# Antibody variants against Gar1

The target is the H/ACA RNA-protein complex protein Gar1 from a Candidatus Bathyarchaeota archaeon.

Target sequence (residues unprefixed): MLGVILKVKGAIKIGKIVLKTLTNHLVAEAYEIPRIYELVYNKNGEEIGMVIDILGNVNTPFLTIKPSDRYKYKVNKLVGEDIFAIRFKGKPKQYNRSP

Starting Fv (heavy chain H:, light chain L:, each numbered sequentially): VH: EVQLVQSGPELKKPGASVKVSCKASGYTLTDHMMNWVRQAPGQGLEWMGWIHAGGNVPTYADDFKGRFVFSLDTSVSTAYLQISSLKAEDTAVYYCERSLGSDNWGQGTLVTVSS VL: DIQVTQSPSSLSASVGDRVTITCITSTDSGEDINWYQQKPGKVPKLLISGASDLEPGVPSRFSGSGSGTDFTLTISSLQPEDVATYYCLQLENFRATFGQGTKVEIK

Structure prediction before any mutation:
């Protein structure tokens, strides 16, 4: 499974969704740090949301994700799913912020 | 609202080239994948691949590696499909579609390849 | 090497009939199947995402079911405006594969 994912240039696994919030957002453990407002995709390449915040520290970063309109009433289906970004080359920055 | 407006129909001879345009409005072109889908007359839909500015290297379905080239001009919010060395079997309607599995399609561009 | 096979390739039914279209995938798709409707001369329209999630504005006579490799689109009571070709679409690993389509006509 993972080896097939690496065939798509520019698409990289950036995290895994671990929970949903009471405000209908998703929290993901981050493996790679995206940009604020970067779109995120599921393993199939469907758009599932947008990064709206990056939390935690360099060793344990987390992402807050606003779900797409297609998923806003079914966000629980996304918990446990790997998430992907299509990335420009560049060095992501780490920072704390609240929504 | 999201709109994808494609260029008009093309009549070409075998061996020629064609460039189909797909102008995007109502969103930022560089944020989303742009898919291309082919439909030959009386035939089913065929996914051709996608392009995204972030990757800047298109992904092609196996049957479309070679003569088919996707590109973007972000200054005019437009995606392009170029087909070189046209063959009769390239006669089809070509659709652009924003993102995989979406409901945002261009109106289609008929390309007819006839001697 | 993903293959998506629809059946039947065409059918003819009366208004009010129950219509069933099947989609079989060569790989386990989970619930990652979409269904599209294409009326003659029109662009495809998304009816169902995620095997069973009806898109907004789609009549409730349309339903989808299945998981894994076997999927079904059902029209519970066929209407004249449902004359169209129906396609299933498998999404996997940033790639898409359409079934060959099922043409539905009124007899």
């Amino acid at each position: 499974m993972l080896g097939v994912i690496l065939k798509v240039k520019g698409a990289i696994k950036i995290g895994k969704i671990v929970l949903k919030t009471l405000t209908n957002h998703l929290v993901a453990e981050a493996y790679e740090i995206p940009r604020i407002y970067e779109l995120v995709y599921n393993k199939n390449g469907e758009e599932i949301g947008m990064v709206i915040d990056i939390l935690g520290n360099v060793n344990t970063p987390f992402l807050t994700i606003k779900p797409s309109d297609r998923y806003k009433y079914k966000v629980n289906k996304l918990v446990g799913e790997d998430i992907f970004a299509i990335r420009f080359k560049g060095k992501p920055k780490q920072y704390n912020r609240s929504p | 609202e999201v709109q994808l407006v494609q260029s008009g129909p093309e009549l070409k001879k075998p061996g020629a080239s064609v460039k189909v345009s797909c102008k995007a409005s109502g969103y930022t072109l560089t944020d989303h994948m742009m898919n291309w889908v082919r439909q030959a007359p009386g035939q089913g839909l065929e996914w051709m691949g996608w392009i995204h500015a972030g990757g800047n290297v298109p992904t092609y379905a196996d049957d479309f590696k070679g003569r088919f080239v996707f590109s973007l001009d972000t200054s005019v919010s437009t995606a392009y499909l170029q087909i070189s060395s046209l063959k009769a079997e390239d006669t089809a309607v070509y659709y652009c579609e924003r993102s995989l599995g979406s409901d945002n399609w261009g109106q289609g561009t008929l390309v007819t390849v006839s001697s | 090497d993903i293959q998506v096979t629809q059946s039947p390739s065409s059918l003819s039914a009366s208004v009010g009939d129950r219509v069933t279209i099947t989609c079989i995938t060569s790989t386990d798709s989970g619930e990652d199947i979409n269904w599209y409707q294409q009326k003659p001369g029109k662009v495809p329209k998304l009816l169902i995402s995620g095997a069973s999630d009806l898109e907004p504005g789609v009549p409730s006579r349309f339903s989808g079911s299945g998981s894994g490799t076997d999927f079904t689109l059902t029209i519970s009571s066929l209407q004249p405006e449902d004359v169209a070709t129906y396609y299933c679409l498998q999404l996997e690993n940033f790639r898409a594969t359409f079934g060959q389509g099922t043409k539905v006509e009124i007899k």

All structures and binding effects here are computational predictions, not measurements.

## CDR-H2 and the surrounding loops

Q: Does H:N56D weaken or strengthen predicted binding?

A: It strengthens it. In CDR-H2, H:N56 has no stable contact, whereas H:D56 packs against target F88. This gain, perhaps helped by nearby lysines, appears to outweigh lost light-chain salt bridges to K43 and K77. The variant becomes the parent sequence, the best so far, on which later variants build.

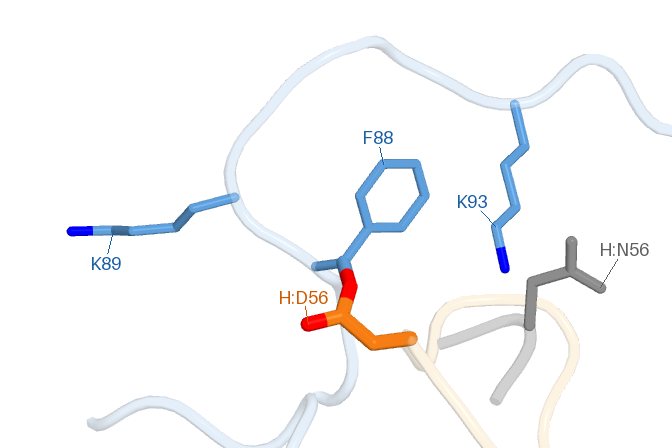
H:N56D near F88, K89 and K93, with the old binder overlaid on the new pose (old side chain gray, new orange, target blue). In every panel, a dashed line is a polar contact in that particular model; only those that persist from model to model count as bonds in the text.

Q: If the binder carried H:M33I+H:G55T+L:N93G, would its predicted binding get stronger?

A: No, it would weaken, so the parent sequence stays. In CDR-H1, H:M33 reaches Y41, G45 and I86, but the shorter isoleucine keeps only Y41. H:T55 loses glycine's backbone hydrogen bond to K93, and L:G93 shifts its backbone bond from N44 to K43. No single substitution can be blamed.

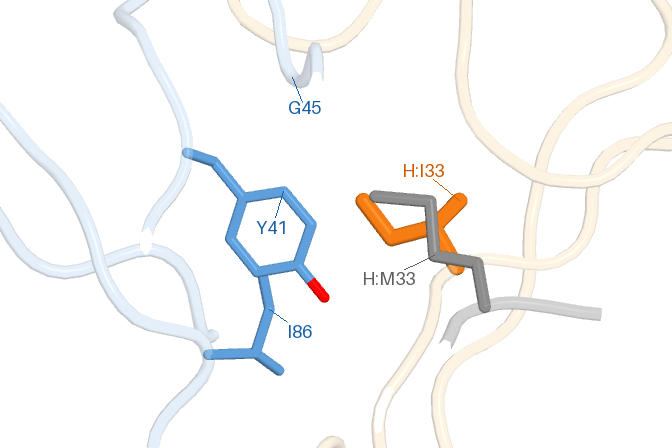
H:M33I with target Y41, G45 and I86.

Q: Would H:G55T alone be considered affinity-maturing?

A: No, it erodes predicted affinity and is set aside. Threonine packs against G10, but the K93 hydrogen bond goes, as does the L:N93 bond to N44. In this background the trade appears unfavorable.

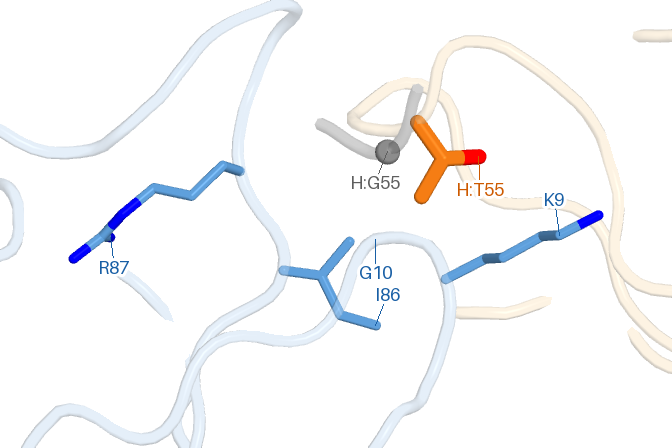
H:G55T with target K9, G10, I86 and R87.

Q: Does H:S99D+L:N34G+L:F94Y outperform the parent sequence?

A: No, it is predicted to underperform badly, with no reliable binding pose. In the parent, H:S99 hydrogen-bonds to E47, L:N34 grazes R70, and L:F94 of CDR-L3 nestles among V8, A11, Y41, F84 and their neighbors. An added hydroxyl might fit poorly in that largely nonpolar pocket, but the effects cannot be separated.

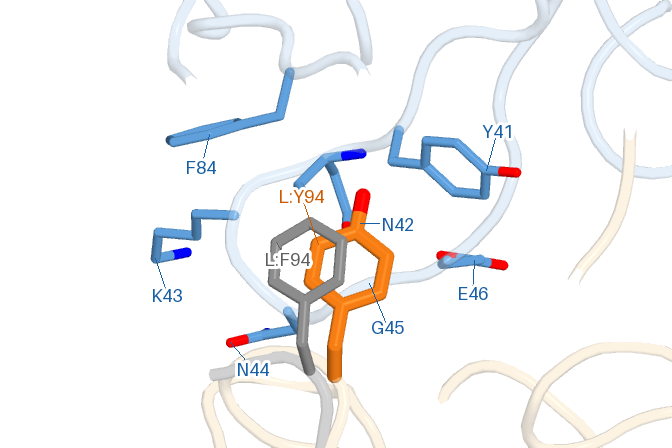
L:F94Y near target Y41, N44 and F84, overlaid on the parent's pose.

Q: Does H:T59Y affect how the binder binds?

A: It doesn't appear to in the prediction, and it is not kept. Tyrosine reaches V8 from a CDR-H2 position that had no stable contact, while H:D56 swaps F88 for K9. Extra contact need not bring a gain.

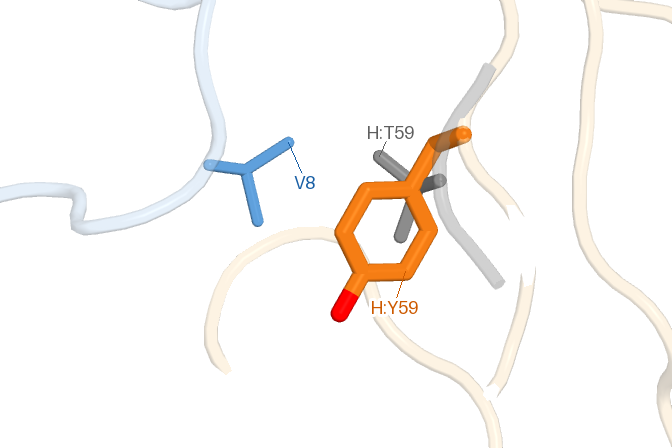
H:T59Y with target V8.

Q: Does H:D31Y+H:G54L+L:E55D weaken or strengthen predicted binding?

A: It weakens it. H:Y31, like the aspartate, only brushes the target. H:L54 gives up glycine's backbone hydrogen bond with F88 for glancing contacts, and the shorter L:D55 no longer reaches R70. Either loss could contribute, and the parent stands.

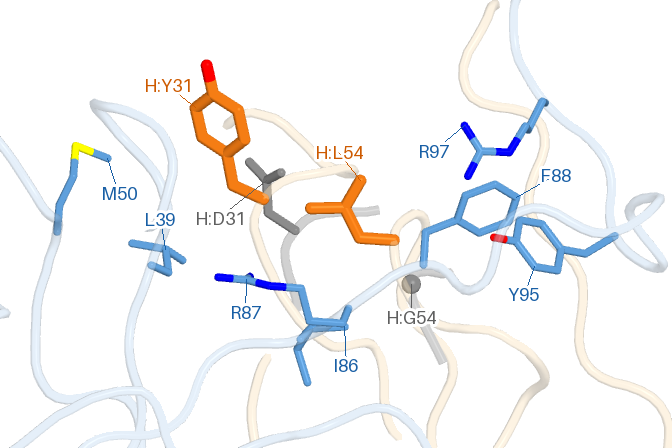
H:G54L and H:D31Y near target L39, M50, I86 and F88.

## CDR-H3 and the heavy–light junction

Q: If the binder carried H:D31L+H:G55T+H:S99E, would its predicted binding get stronger?

A: Yes, it would, and all three enter the parent sequence. In CDR-H3, H:S99 hydrogen-bonded to E47; the longer glutamate instead bonds to and packs against Y41, despite lying near E47's like charge. H:L31 skims Y37, L39, Y41 and M50, while H:T55 again loses the K93 bond. Since H:G55T alone was unfavorable, its companions plausibly supply the gain, though neither is tested alone.

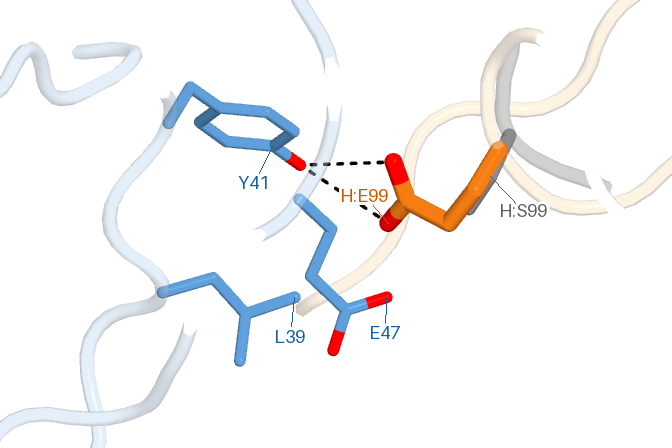
H:S99E with target L39, Y41 and E47.

Q: Would H:H32L+H:S102Q+H:D103W be considered affinity-maturing?

A: No, predicted affinity erodes sharply and no dependable pose emerges. H:H32 had packed against L39, while H:S102 and H:D103 lightly touched R70. Larger side chains may crowd CDR-H3, but the cause is unresolved.

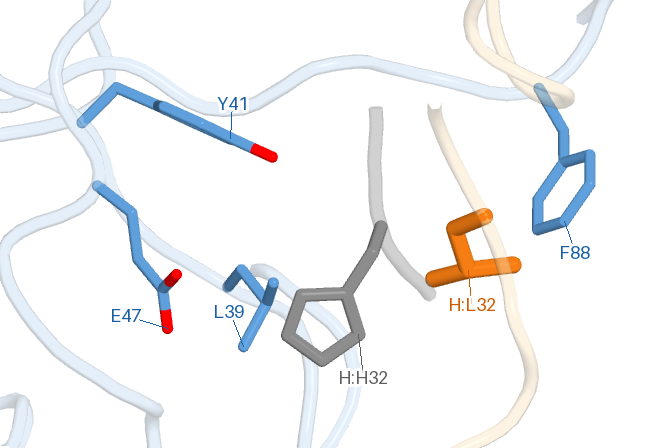
H:H32L near target L39, Y41, E47 and F88, overlaid on the parent's pose.

Q: Does L:N93G alone outperform the parent sequence?

A: No, it is predicted to do far worse, without a reliable pose. L:N93 packs against V8 in this parent. Glycine removes that side chain and may loosen the loop holding L:F94. The earlier variant containing it also fared worse, although that one kept a pose.

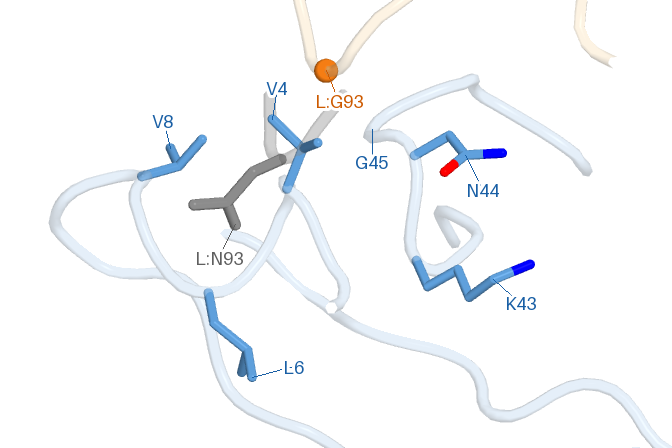
L:N93G near target V8, K43, N44 and G45.

Q: Does H:W50K affect how the binder binds?

A: It seems to: predicted binding weakens greatly, and the pose becomes uncertain. H:W50 in CDR-H2 packs against I86. Lysine replaces a broad ring with a flexible, charged chain, probably a poor partner for this hydrophobic spot.

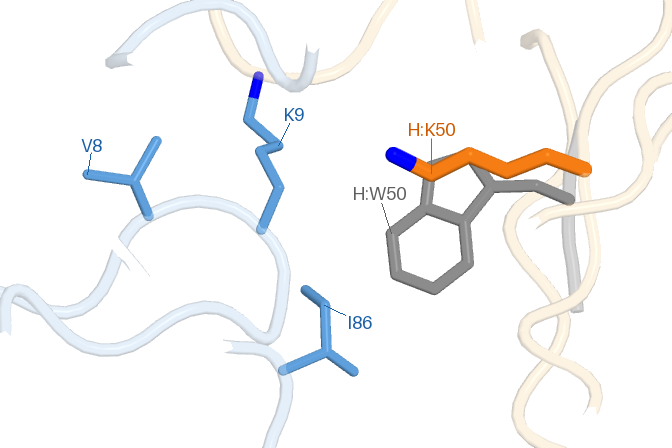
H:W50K with target V8, K9 and I86.

Q: Does L:N34E+L:S49D+L:L91R weaken or strengthen predicted binding?

A: It weakens it severely, leaving no trustworthy pose. Originally L:N34 grazes R70, framework residue L:S49 packs against it, and L:L91 brushes N44 and E46. The new charges look complementary to R70 and E46, but may be hard to accommodate together in a tight space.

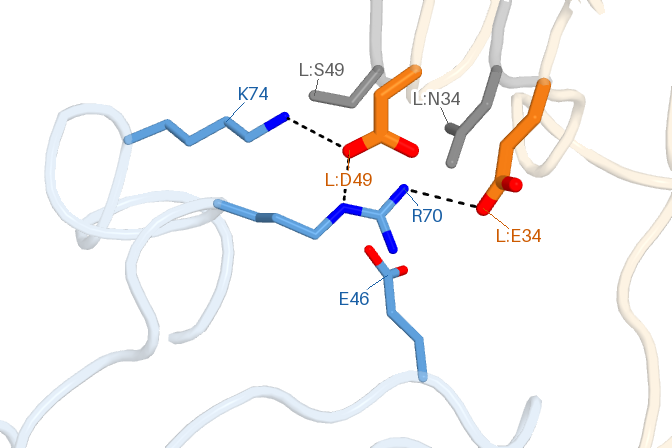
L:S49D and L:N34E with target E46, R70 and K74.

Q: If the binder carried H:D56N+H:L100N+H:D103Y, would its predicted binding get stronger?

A: No, it would weaken greatly, with no convincing pose. The variant reverses the earlier gain at H:D56, which now packs against K89. It also makes H:L100 polar where it rests on G45, and removes an acidic group beside R70. Any of these could matter.

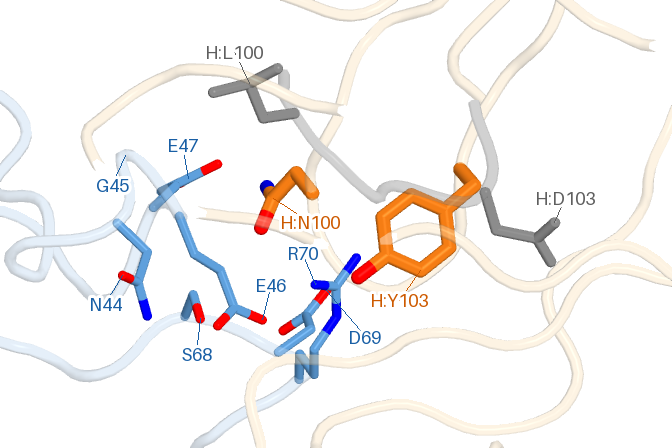
H:L100N and H:D103Y near target G45, E47 and R70, overlaid on the parent's pose.

## The F88 and N44 loops

Q: Would H:A53S be considered affinity-maturing?

A: No, predicted affinity stays flat, and the parent is unchanged. Alanine only grazes F88 and serine makes no lasting contact, so this CDR-H2 side chain seems to contribute little.

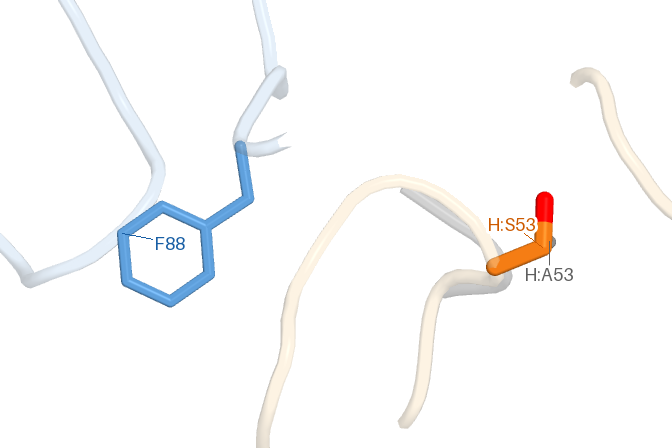
H:A53S with target F88.

Q: Does H:G54Y outperform the parent sequence?

A: No, it underperforms by a wide margin in the prediction. The backbone bond with F88 disappears, and the binder adopts a different pose with tyrosine against V18, V79 and G80. Together with the leucine variant, this suggests that close approach to F88 leaves little room for bulk.

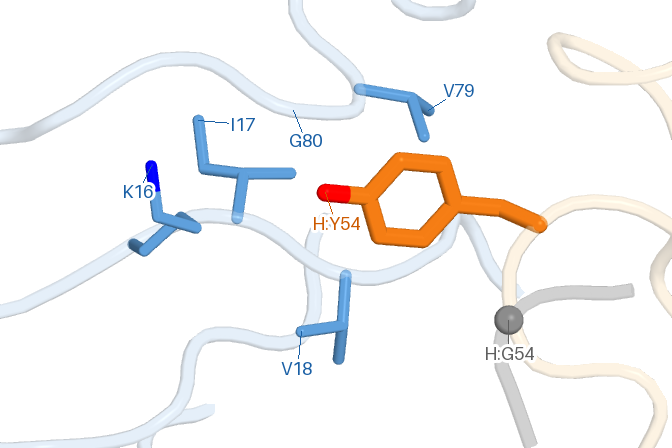
H:G54Y near target V18, V79 and G80, with the old binder overlaid on the new pose.

Q: Does L:E92R affect how the binder binds?

A: It seems to: predicted binding improves, and it joins the parent sequence. Both side chains merely brush N44 from CDR-L3, so direct contact does not explain the gain. The benefit may be indirect, since L:S29 gains a backbone hydrogen bond to N44 and H:M33 regains packing against I86.

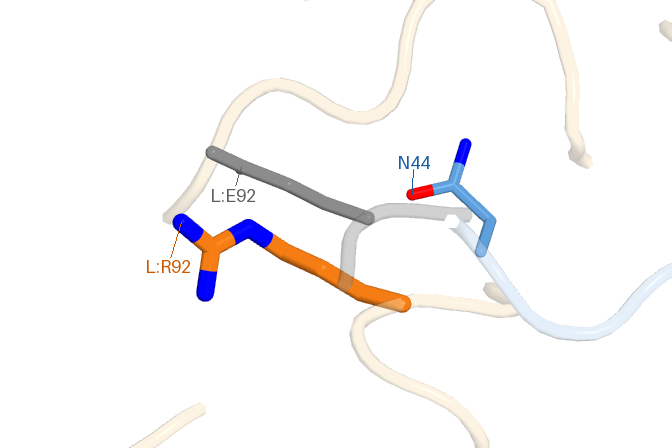
L:E92R with target N44.

Q: Does L:D32N weaken or strengthen predicted binding?

A: It weakens it greatly and is not kept. In CDR-L1, L:D32 hydrogen-bonds to N42 and N44; asparagine retains only N44. The pose shifts, losing the L:S29 bond and H:E99 packing against Y41. The carboxylate's bonding apparently matters more than relieving repulsion from E46.

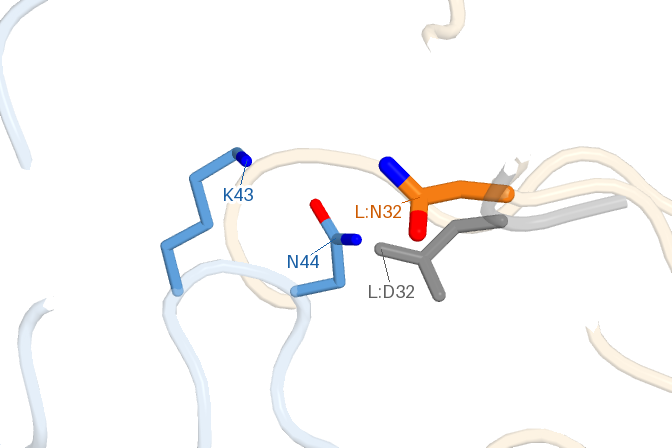
L:D32N near target K43 and N44, with the old binder overlaid on the new pose.

## What Gar1 wants from a binder

The best design carries H:D31L+H:G55T+H:N56D+H:S99E+L:E92R. It is predicted to bind far better than the starting Fv, with a confidently modelled interface.

Final sequence: VH: EVQLVQSGPELKKPGASVKVSCKASGYTLTLHMMNWVRQAPGQGLEWMGWIHAGTDVPTYADDFKGRFVFSLDTSVSTAYLQISSLKAEDTAVYYCERELGSDNWGQGTLVTVSS VL: DIQVTQSPSSLSASVGDRVTITCITSTDSGEDINWYQQKPGKVPKLLISGASDLEPGVPSRFSGSGSGTDFTLTISSLQPEDVATYYCLQLRNFRATFGQGTKVEIK

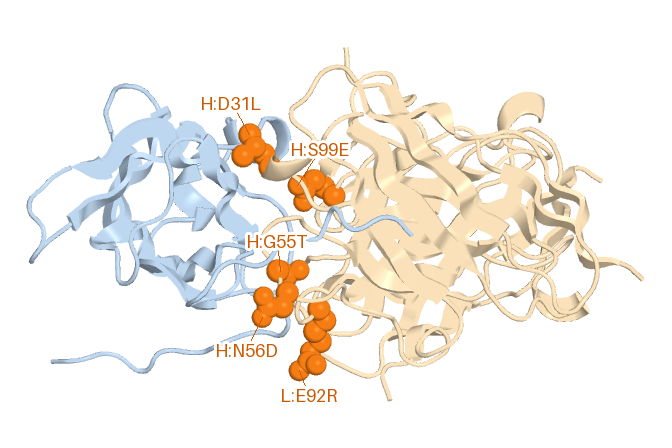
The final complex, with target pale blue, binder pale orange and substituted side chains as orange spheres.

The predictions favor nonpolar packing at the center: L:F94 among V8, A11, Y41 and F84, H:W50 and H:M33 against I86, and H:L100 against G45. Of these, only H:W50 is tested alone.

Around that center, they favor well-placed polar groups: L:D32 bonding to N42 and N44, H:D56 beside F88, and probably H:E99 bonding to Y41. Acidic L:D53 and L:E55 pair with K74 and R70, while glycines H:G54 and H:G101 make backbone bonds to F88 and R70. Arginine is preferred over glutamate at L:92.

The predictions disfavor bulk at H:54, lysine at H:50, glycine at L:93 and asparagine at L:32. Combinations adding bulk or charge around R70 also fare poorly, while the changes tried at H:53 and H:59 make little difference.